The target is the flagellar protein FliT from a Verrucomicrobiota bacterium.

Target sequence: MDERQKLLRLLCVLRDLASTESQALRKGAFSQIDRIQVEKESVRTQIDELETLSEGEVSRHAGDEDVKQIVAQIMQMDRESNEHLLREMDALKVEADNQSQARTNIRRVQGAYTKRLSPVNWEAYT

Starting antibody Fv (heavy chain H: and light chain L:, each numbered sequentially): VH: EVQLVQSGAEVKKPGSSVKVSCKASGYTLTDLPIHWVRQAPGQSLEWIGYIESNINLLDYNQKFKNRATLTVDNPTNTAYMELSSLRSEDTAFYYCVNMTLALYYWGQGTLVTVSS VL: DIQLTQSPSTLSASVGDRVTITCRASESNDFGGISFLTWFQQKPGKAPKLLMYANSILESGVPSRFSGSGSGTEFTLTISSLQPDDFATYYCQQYYLFEVSFGQGTKVEVK

Modelled complex:
Amino acid sequence: MDERQKLLRLLCVLRDLASTESQALRKGAFSQIDRIQVEKESVRTQIDELETLSEGEVSRHAGDEDVKQIVAQIMQMDRESNEHLLREMDALKVEADNQSQARTNIRRVQGAYTKRLSPVNWEAYT
Amino acid sequence: EVQLVQSGAEVKKPGSSVKVSCKASGYTLTDLPIHWVRQAPGQSLEWIGYIESNINLLDYNQKFKNRATLTVDNPTNTAYMELSSLRSEDTAFYYCVNMTLALYYWGQGTLVTVSS
Amino acid sequence: DIQLTQSPSTLSASVGDRVTITCRASESNDFGGISFLTWFQQKPGKAPKLLMYANSILESGVPSRFSGSGSGTEFTLTISSLQPDDFATYYCQQYYLFEVSFGQGTKVEVK
Repeated sequence: MDERQKLLRLLCVLRDLASTESQALRKGAFSQIDRIQVEKESVRTQIDELETLSEGEVSRHAGDEDVKQIVAQIMQMDRESNEHLLREMDALKVEADNQSQARTNIRRVQGAYTKRLSPVNWEAYT
Repeated sequence: EVQLVQSGAEVKKPGSSVKVSCKASGYTLTDLPIHWVRQAPGQSLEWIGYIESNINLLDYNQKFKNRATLTVDNPTNTAYMELSSLRSEDTAFYYCVNMTLALYYWGQGTLVTVSS
Repeated sequence: DIQLTQSPSTLSASVGDRVTITCRASESNDFGGISFLTWFQQKPGKAPKLLMYANSILESGVPSRFSGSGSGTEFTLTISSLQPDDFATYYCQQYYLFEVSFGQGTKVEVK
């Protein structure tokens, strides 16, 4: 399998993982997010290693329209998931101002948001 | 409303070809990879291949590589699977599936019967 | 080239029984191991029905008596209390880099 085909297939796996993550978030299956993020990082590492193995060819894929299209799909999915989480947090804050039980729901949403933003321990910020 | 609608059942003679269509409504068919899977009566599921035409990816199960042809017609939002040199063991339900790790849209299936 | 082997091939059970089906992958491809598995239910004359994906996430409308677990090369589907509607054939399915594999199926039938 040539390098371009490997890259495209790895990007498609990353796209599928982003879609799986979006599904898990919509269903409130927050316990799956850690596993999905570990797999996404594994795929990113494989992509980074593939680019490094192409000695002397800097940016061979920078202008590839198929690569750019898949990357755009991944970025769009991640933006939509983040916007969804932010809307959930805003809605729960409005509920918390009117109802005390919404505090628990805010903590759940904040936990999911923290895990999406970084592999760093997000609990230090909440 | 999301649907994949496949062409109707076909009866074919050995040595001929069949072309099964798969039309999407409610979404753009090529937004997801398109897989073709078959199942002979009473048997397990068997992967034929996939196509993602937007990024020029196409691959076949080695068993079918010389006999199967997968195409997509973007203007009609329709995918096609053609299988040539038909044999009696090709008698099966043929399914198109828009498939990812998390999302599966199955067509209703097309029975292809190969008999003399 | 990944082969999925289900066990058992056939299982006889009664309503109310706890049922466990195992799916085992033969090897990893050159990009690593199997990360996620999908389970389907199929009844005679019908297309496969998605039960769960990503090893354990239930599809909408699937009863909570179905659960999934596992990682690496070994995965399980469990039905905590078998119901009459659950007599069917169950398939595991995986793909990685668009190589799709199906298990041979496990038929769950009336004892």

All structures and outcomes described here are computed predictions, and none has been measured in an experiment.

## Candidate 1

Q: H:P33 in CDR-H1 grazes target R15. In CDR-H3, H:A102 rests on target T20, and H:L103 brushes S19 and Q23. What do H:P33S, H:A102G and H:L103F do together?

A: Predicted binding is about the same, so the starting design remains the parent sequence. H:S33 still grazes R15, while H:G102 and H:F103 make no lasting contact. Hydrogen bonds to target D66 and Q32 disappear, perhaps offset by new packing of H:E52 on C12.

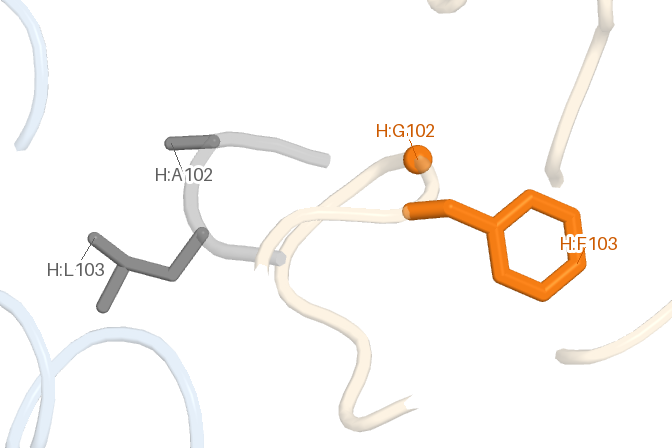
H:A102G and H:L103F, with the old binder overlaid on the new pose, old side chains gray and new ones orange; target residues, blue in these close-ups, are too distant to appear. These views use one predicted model apiece and draw its polar contacts as dashes; only those that persist from model to model count as bonds in the text.

## Candidate 2

Q: L:F36 in CDR-L1 lies against target L17 and E39. With that glutamate nearby, how does L:F36K fare?

A: The edit is expected to reduce affinity and is dropped. No reliable pose emerges. A possible salt bridge probably cannot make up for removing a ring from the hydrophobic L17.

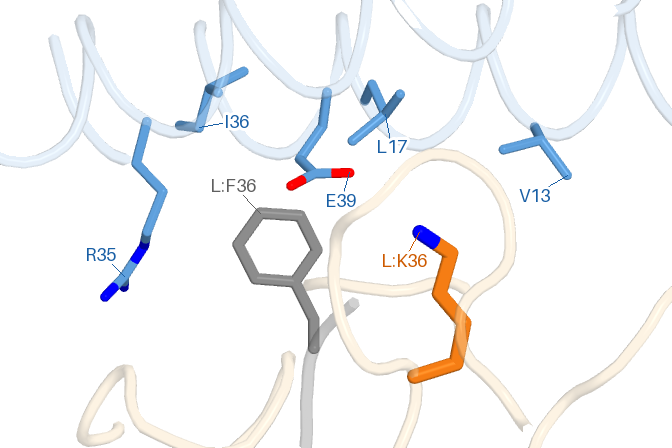
L:F36K with target V13, L17, R35, I36 and E39.

## Candidate 3

Q: In CDR-H2, H:N54 skims target D66 and Q69, and H:L57 contacts L8. L:E59 in CDR-L2 just reaches target K27. What follows from H:N54T, H:L57M and L:E59R?

A: The set is predicted to impair binding severely and is discarded. The antibody's placement becomes uncertain. Arginine near K27 could be repulsive, but no edit can be singled out.

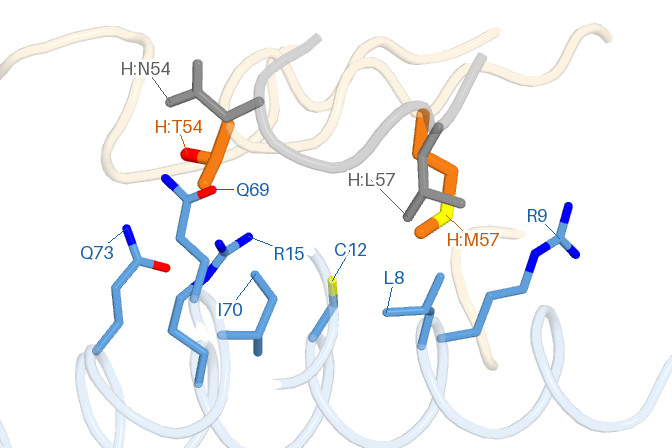
H:L57M and H:N54T with target L8, R9, C12, R15, Q69, I70 and Q73.

## Candidate 4

Q: L:L97 in CDR-L3 sits against target R9, L10 and V13. What is the effect of L:L97F?

A: Expected affinity hardly changes, and the parent sequence stays. The ring covers L10 and V13 but no longer R9, apparently trading one hydrophobic fit for another.

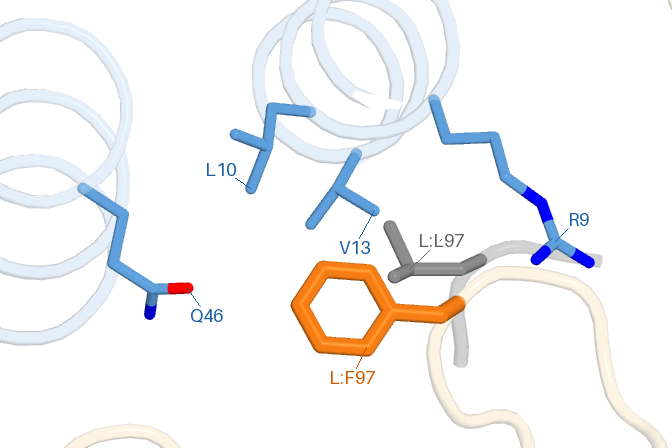
L:L97F with target R9, L10, V13 and Q46.

## Candidate 5

Q: H:E52 in CDR-H2 forms a salt bridge with target R15, framework residue L:Y53 hydrogen-bonds to Q23 and K27, and L:L97 contacts R9, L10 and V13. How do H:E52D, L:Y53W and L:L97Y fare?

A: They are predicted to impair binding and are not kept. With no dependable pose, the cause is open: aspartate may fall short of R15, and tryptophan lacks the tyrosine hydroxyl.

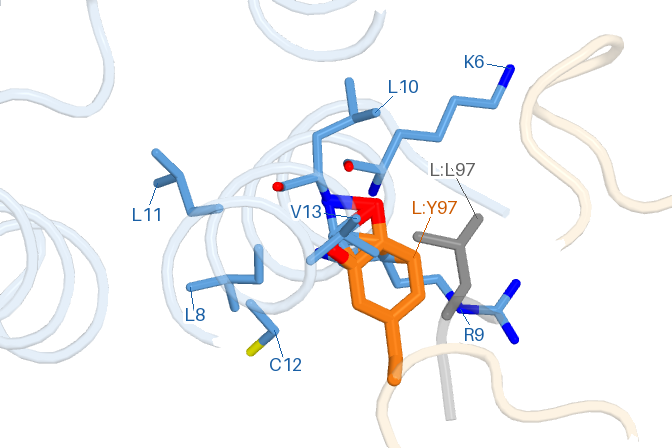
L:L97Y with target K6, L8, R9, L10, L11, C12 and V13.

## Candidate 6

Q: L:L97 still lies against target R9, L10 and V13. What happens with L:L97A?

A: This edit is expected to enhance affinity, and it enters the parent sequence. L:A97 nestles against R9 and hydrogen-bonds to it through the backbone, although H:N56 loses its bond to D66. Phenylalanine was tolerated here, so bulk is allowed, but a small side chain may let the backbone settle closer.

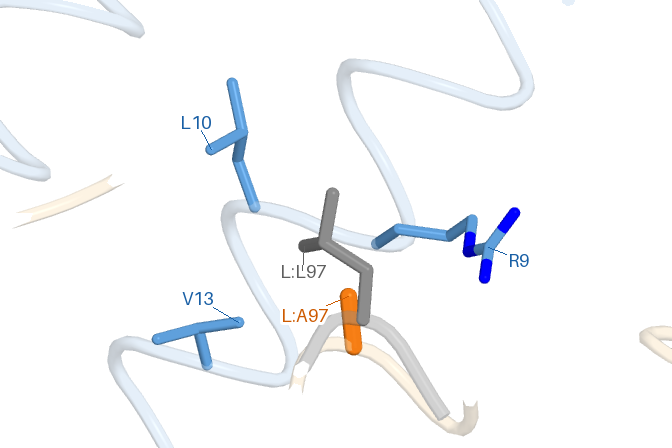
L:L97A with target R9, L10 and V13.

## Candidate 7

Q: H:N54 makes only glancing contact with target D66 and Q69. Does the charge added by H:N54D matter?

A: Predicted binding is essentially unchanged, and the edit is left out. Aspartate stays just as peripheral, probably too far out for its charge to count. Elsewhere, L:Y96 loses a hydrogen bond to target E39.

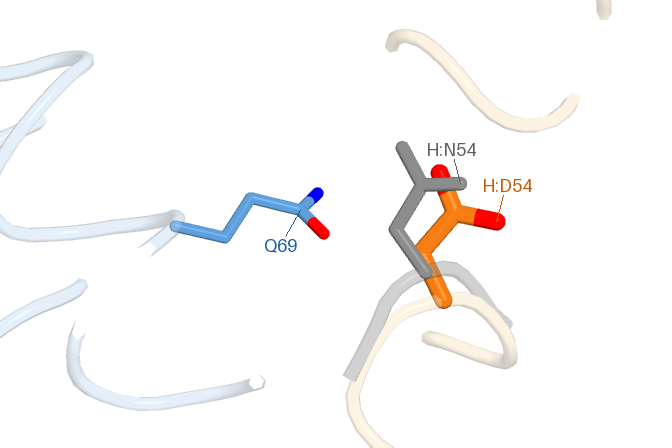
H:N54D with target Q69.

## Candidate 8

Q: H:A102 rests on target T20. In CDR-L2, L:I57 leans on Q32 and L:S60 grazes K27. What comes of H:A102H, L:I57Q and L:S60W?

A: The combination is expected to reduce affinity sharply and is rejected. The pose moves: H:H102 keeps T20 and hydrogen-bonds to E39, L:Q57 turns to R35, and L:W60 finds no stable partner. H:L101 loses its packing on D16, and L:F36 leaves L17 and E39. These losses probably outweigh the new bond.

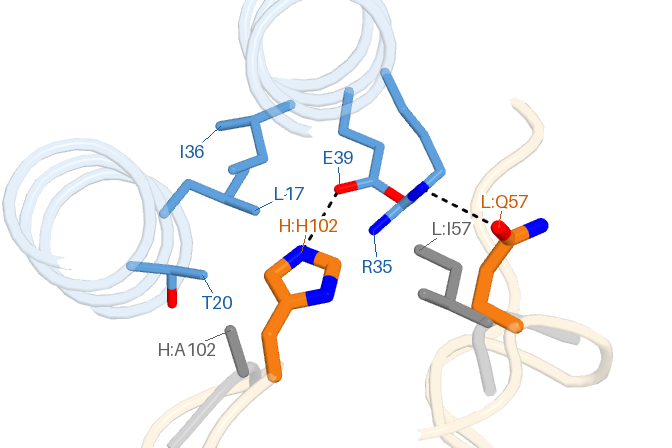
H:A102H and L:I57Q with target L17, T20, R35, I36 and E39, the old binder overlaid on the new pose.

## Candidate 9

Q: L:I57 leans on target Q32, a polar residue. How does L:I57N compare?

A: It is predicted to impair binding, so isoleucine stays. Asparagine only brushes Q32 and R35, and the L:Y96 bond to E39 is lost, though L:I34 gains contact with S42. Even a polar neighbor may offer more as a packing surface than as a bonding partner.

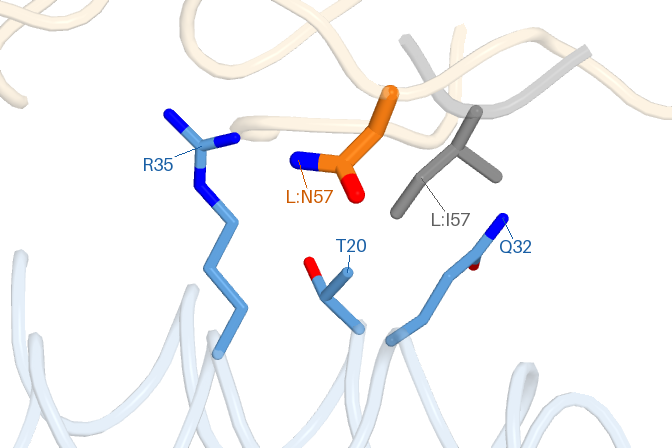
L:I57N with target T20, Q32 and R35.

## Candidate 10

Q: H:L57 makes a hydrophobic contact with target L8. What does H:L57Y do?

A: Affinity is expected to fall, and the edit is set aside. Tyrosine lies on Q5 and R9 instead of L8. Leucine's shape may fit better, though the contacts alone do not establish why.

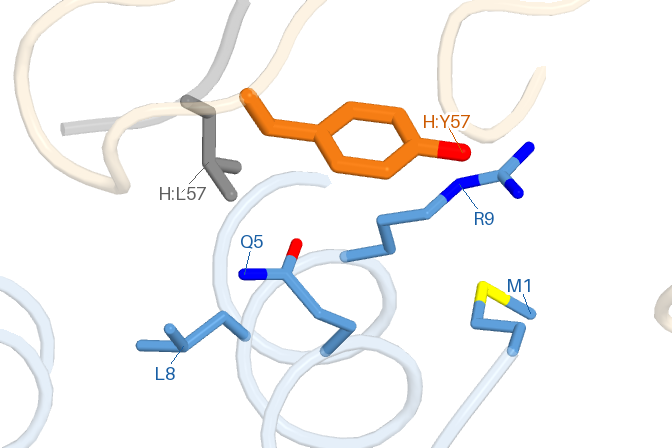
H:L57Y with target M1, Q5, L8 and R9.

## Candidate 11

Q: L:F31 in CDR-L1 contacts target L10 and Q46, with a backbone hydrogen bond to the latter. In CDR-L3, L:Y95 now only grazes D16, and L:F98 covers R9 and C12. What results from L:F31I, L:Y95H and L:F98Y?

A: Together they are predicted to impair binding, leaving the parent sequence as it is. L:Y98 hydrogen-bonds to R15 and D16, and L:H95 still grazes D16. However, L:I31 disengages and L:Y96 loses V13 and E39. The new polar bonds may not repay the lost contacts.

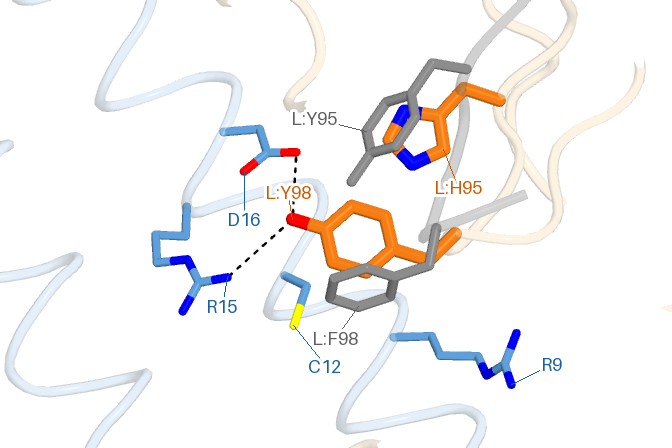
L:F98Y and L:Y95H with target R9, C12, R15 and D16.

## Candidate 12

Q: H:I55 in CDR-H2 sits on target D66 and I70. What is the outcome of H:I55Y?

A: The edit is predicted to improve binding and is carried forward. Tyrosine keeps both contacts and also reaches L8 and C12, plausibly filling a largely hydrophobic patch between two helical segments. H:N56 gains a backbone hydrogen bond to Q5, and H:L57 settles on Q5 and R9, while the H:E52 salt bridge to R15 is lost.

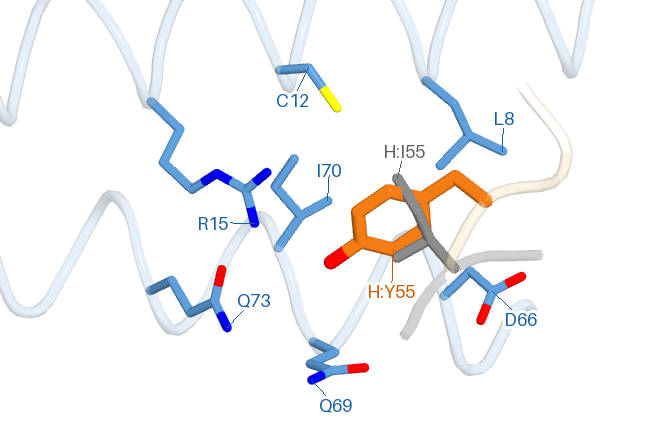
H:I55Y with target L8, C12, R15, D66, Q69, I70 and Q73.

## Candidate 13

Q: The backbones of H:N56 and L:A97 hydrogen-bond to target Q5 and R9, respectively, and L:F98 covers R9 and C12. How do H:N56Y, L:A97W and L:F98D fare?

A: A large drop in affinity is expected, and all three are discarded. No trustworthy pose is found. Crowding by the new rings or a charge against C12 could be responsible.

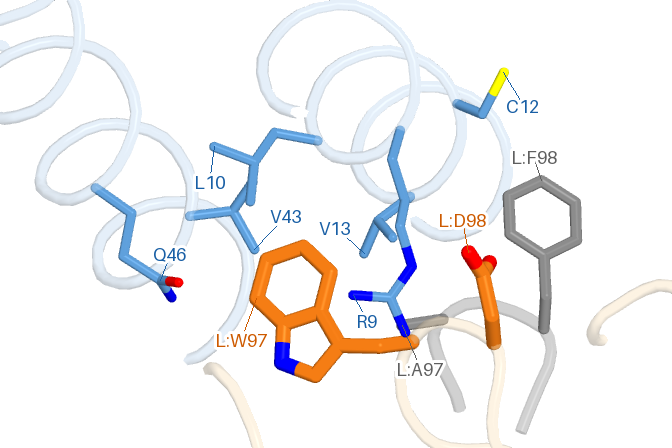
L:A97W and L:F98D with target R9, L10, C12, V13, V43 and Q46, the variant overlaid on the earlier design's pose.

## Candidate 14

Q: H:L57 contacts target Q5 and R9, L:F31 contacts Q46, and L:F36 spans L17, I36 and E39. What do H:L57I, L:F31I and L:F36L do?

A: These edits are predicted to impair binding and are not adopted. H:I57 lies on L8 and R9, L:I31 scarcely reaches Q46, and L:L36 contacts R35 and E39 but misses L17 and I36. Salt bridges form to R9 and R15, yet lost packing and the broken H:L101 backbone bond to D16 may matter more.

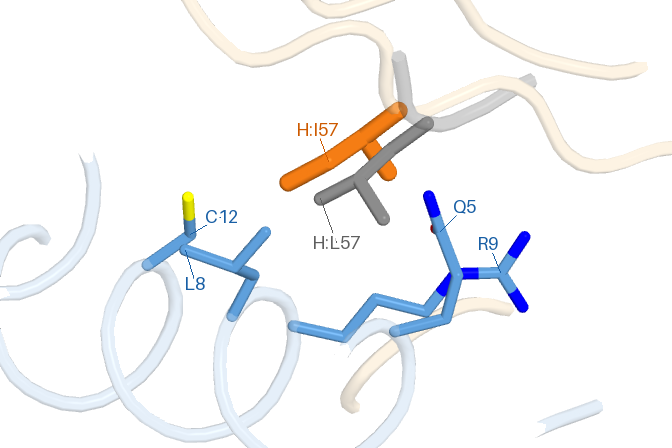
H:L57I with target Q5, L8, R9 and C12.

## Candidate 15

Q: H:P33 now has no lasting contact with the target. What happens with H:P33E?

A: It is expected to reduce affinity greatly, so proline stays. Glutamate forms a salt bridge with target R9, but the pose changes, costing H:L101 its bond to D16 and L:Y53 its packing on Q23. Serine was tolerated in Candidate 1, which suggests that the charge draws the antibody out of position.

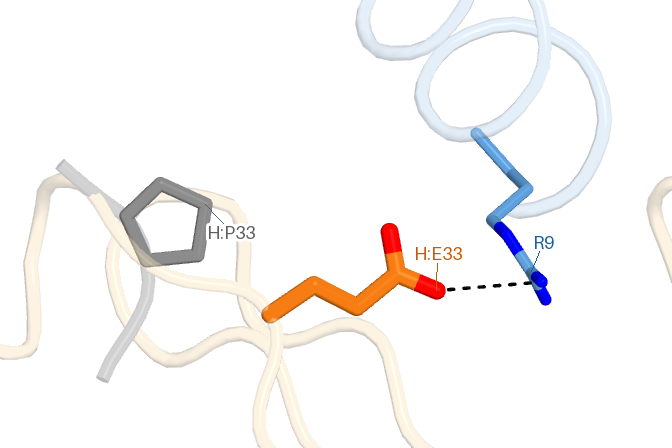
H:P33E with target R9.

## Candidate 16

Q: H:L101 in CDR-H3 lies on target D16 and T20 and makes a backbone hydrogen bond to D16. How does H:L101F compare?

A: The edit is predicted to impair binding and is dropped. The ring adds contact with L17, but the backbone bond disappears, as does the one from H:N56 to Q5. Despite new contacts elsewhere, the extra bulk may keep the loop from seating well.

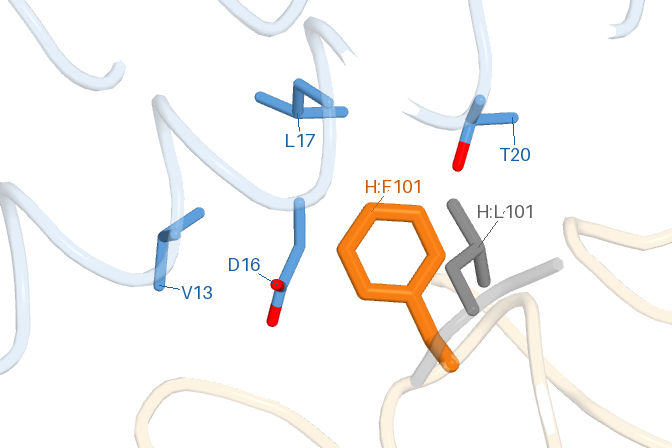
H:L101F with target V13, D16, L17 and T20.

## Candidate 17

Q: H:L103 has no stable target contact, L:F31 rests on target Q46, and L:S56 in CDR-L2 hydrogen-bonds to Q32. What follows from H:L103S, L:F31E and L:S56D?

A: The set is expected to enhance affinity and joins the parent sequence. H:S103 brushes Q23 and L:E31 makes no steady contact, while L:D56 hydrogen-bonds to both S31 and Q32. L:N55 also bonds to Q32 and L:S35 to E39, though L:E99 loses a salt bridge to R9. The richer polar network is a plausible cause, but the three edits cannot be separated.

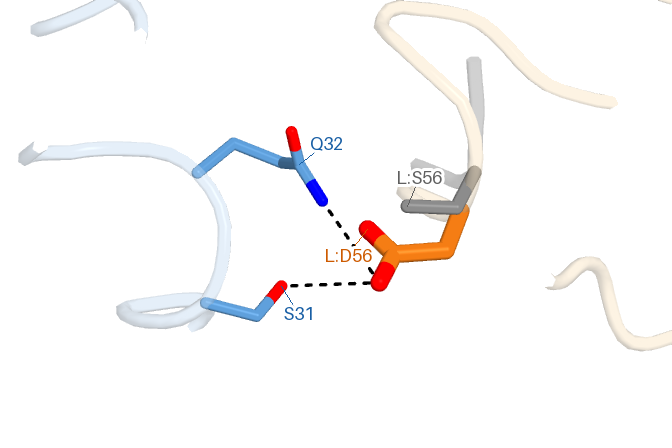
L:S56D with target S31 and Q32.

## What this target wants

Candidate 17 is the best design overall, carrying H:I55Y, H:L103S, L:F31E, L:S56D and L:L97A. It is predicted to bind far better than the starting design, with a confidently modelled interface.

Final sequence: VH: EVQLVQSGAEVKKPGSSVKVSCKASGYTLTDLPIHWVRQAPGQSLEWIGYIESNYNLLDYNQKFKNRATLTVDNPTNTAYMELSSLRSEDTAFYYCVNMTLASYYWGQGTLVTVSS VL: DIQLTQSPSTLSASVGDRVTITCRASESNDEGGISFLTWFQQKPGKAPKLLMYANDILESGVPSRFSGSGSGTEFTLTISSLQPDDFATYYCQQYYAFEVSFGQGTKVEVK

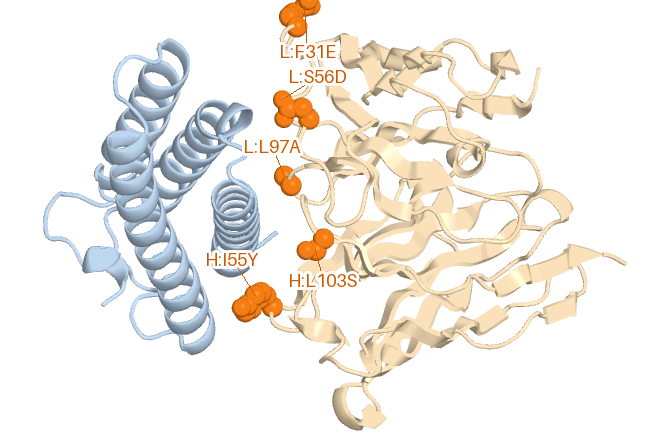
The whole final complex, with the target pale blue, the binder pale orange and side chains that differ from the start as orange spheres.

The predictions favor hydrophobic coverage along the target's helices: tyrosine at H:55 over L8, C12 and I70, and phenylalanine at L:36 over L17 and I36. Leucine suits H:57 beside Q5 and R9, and H:101 across D16, L17 and T20. A small residue at L:97 accompanies a backbone bond to R9, with L:F98 covering C12 and V13.

Around target K27, S31 and Q32, the favored design supplies hydrogen-bonding or acidic groups through L:Y53, L:N55, L:D56 and L:E59, while keeping the nonpolar L:I57. L:S35 and L:Y96 hydrogen-bond to target E39.

The predictions argue against lysine at L:36, asparagine at L:57, glutamate at H:33, and aromatic rings at H:57 or H:101. They also disfavor adding a salt bridge or hydrogen bond at the cost of established packing or the overall pose.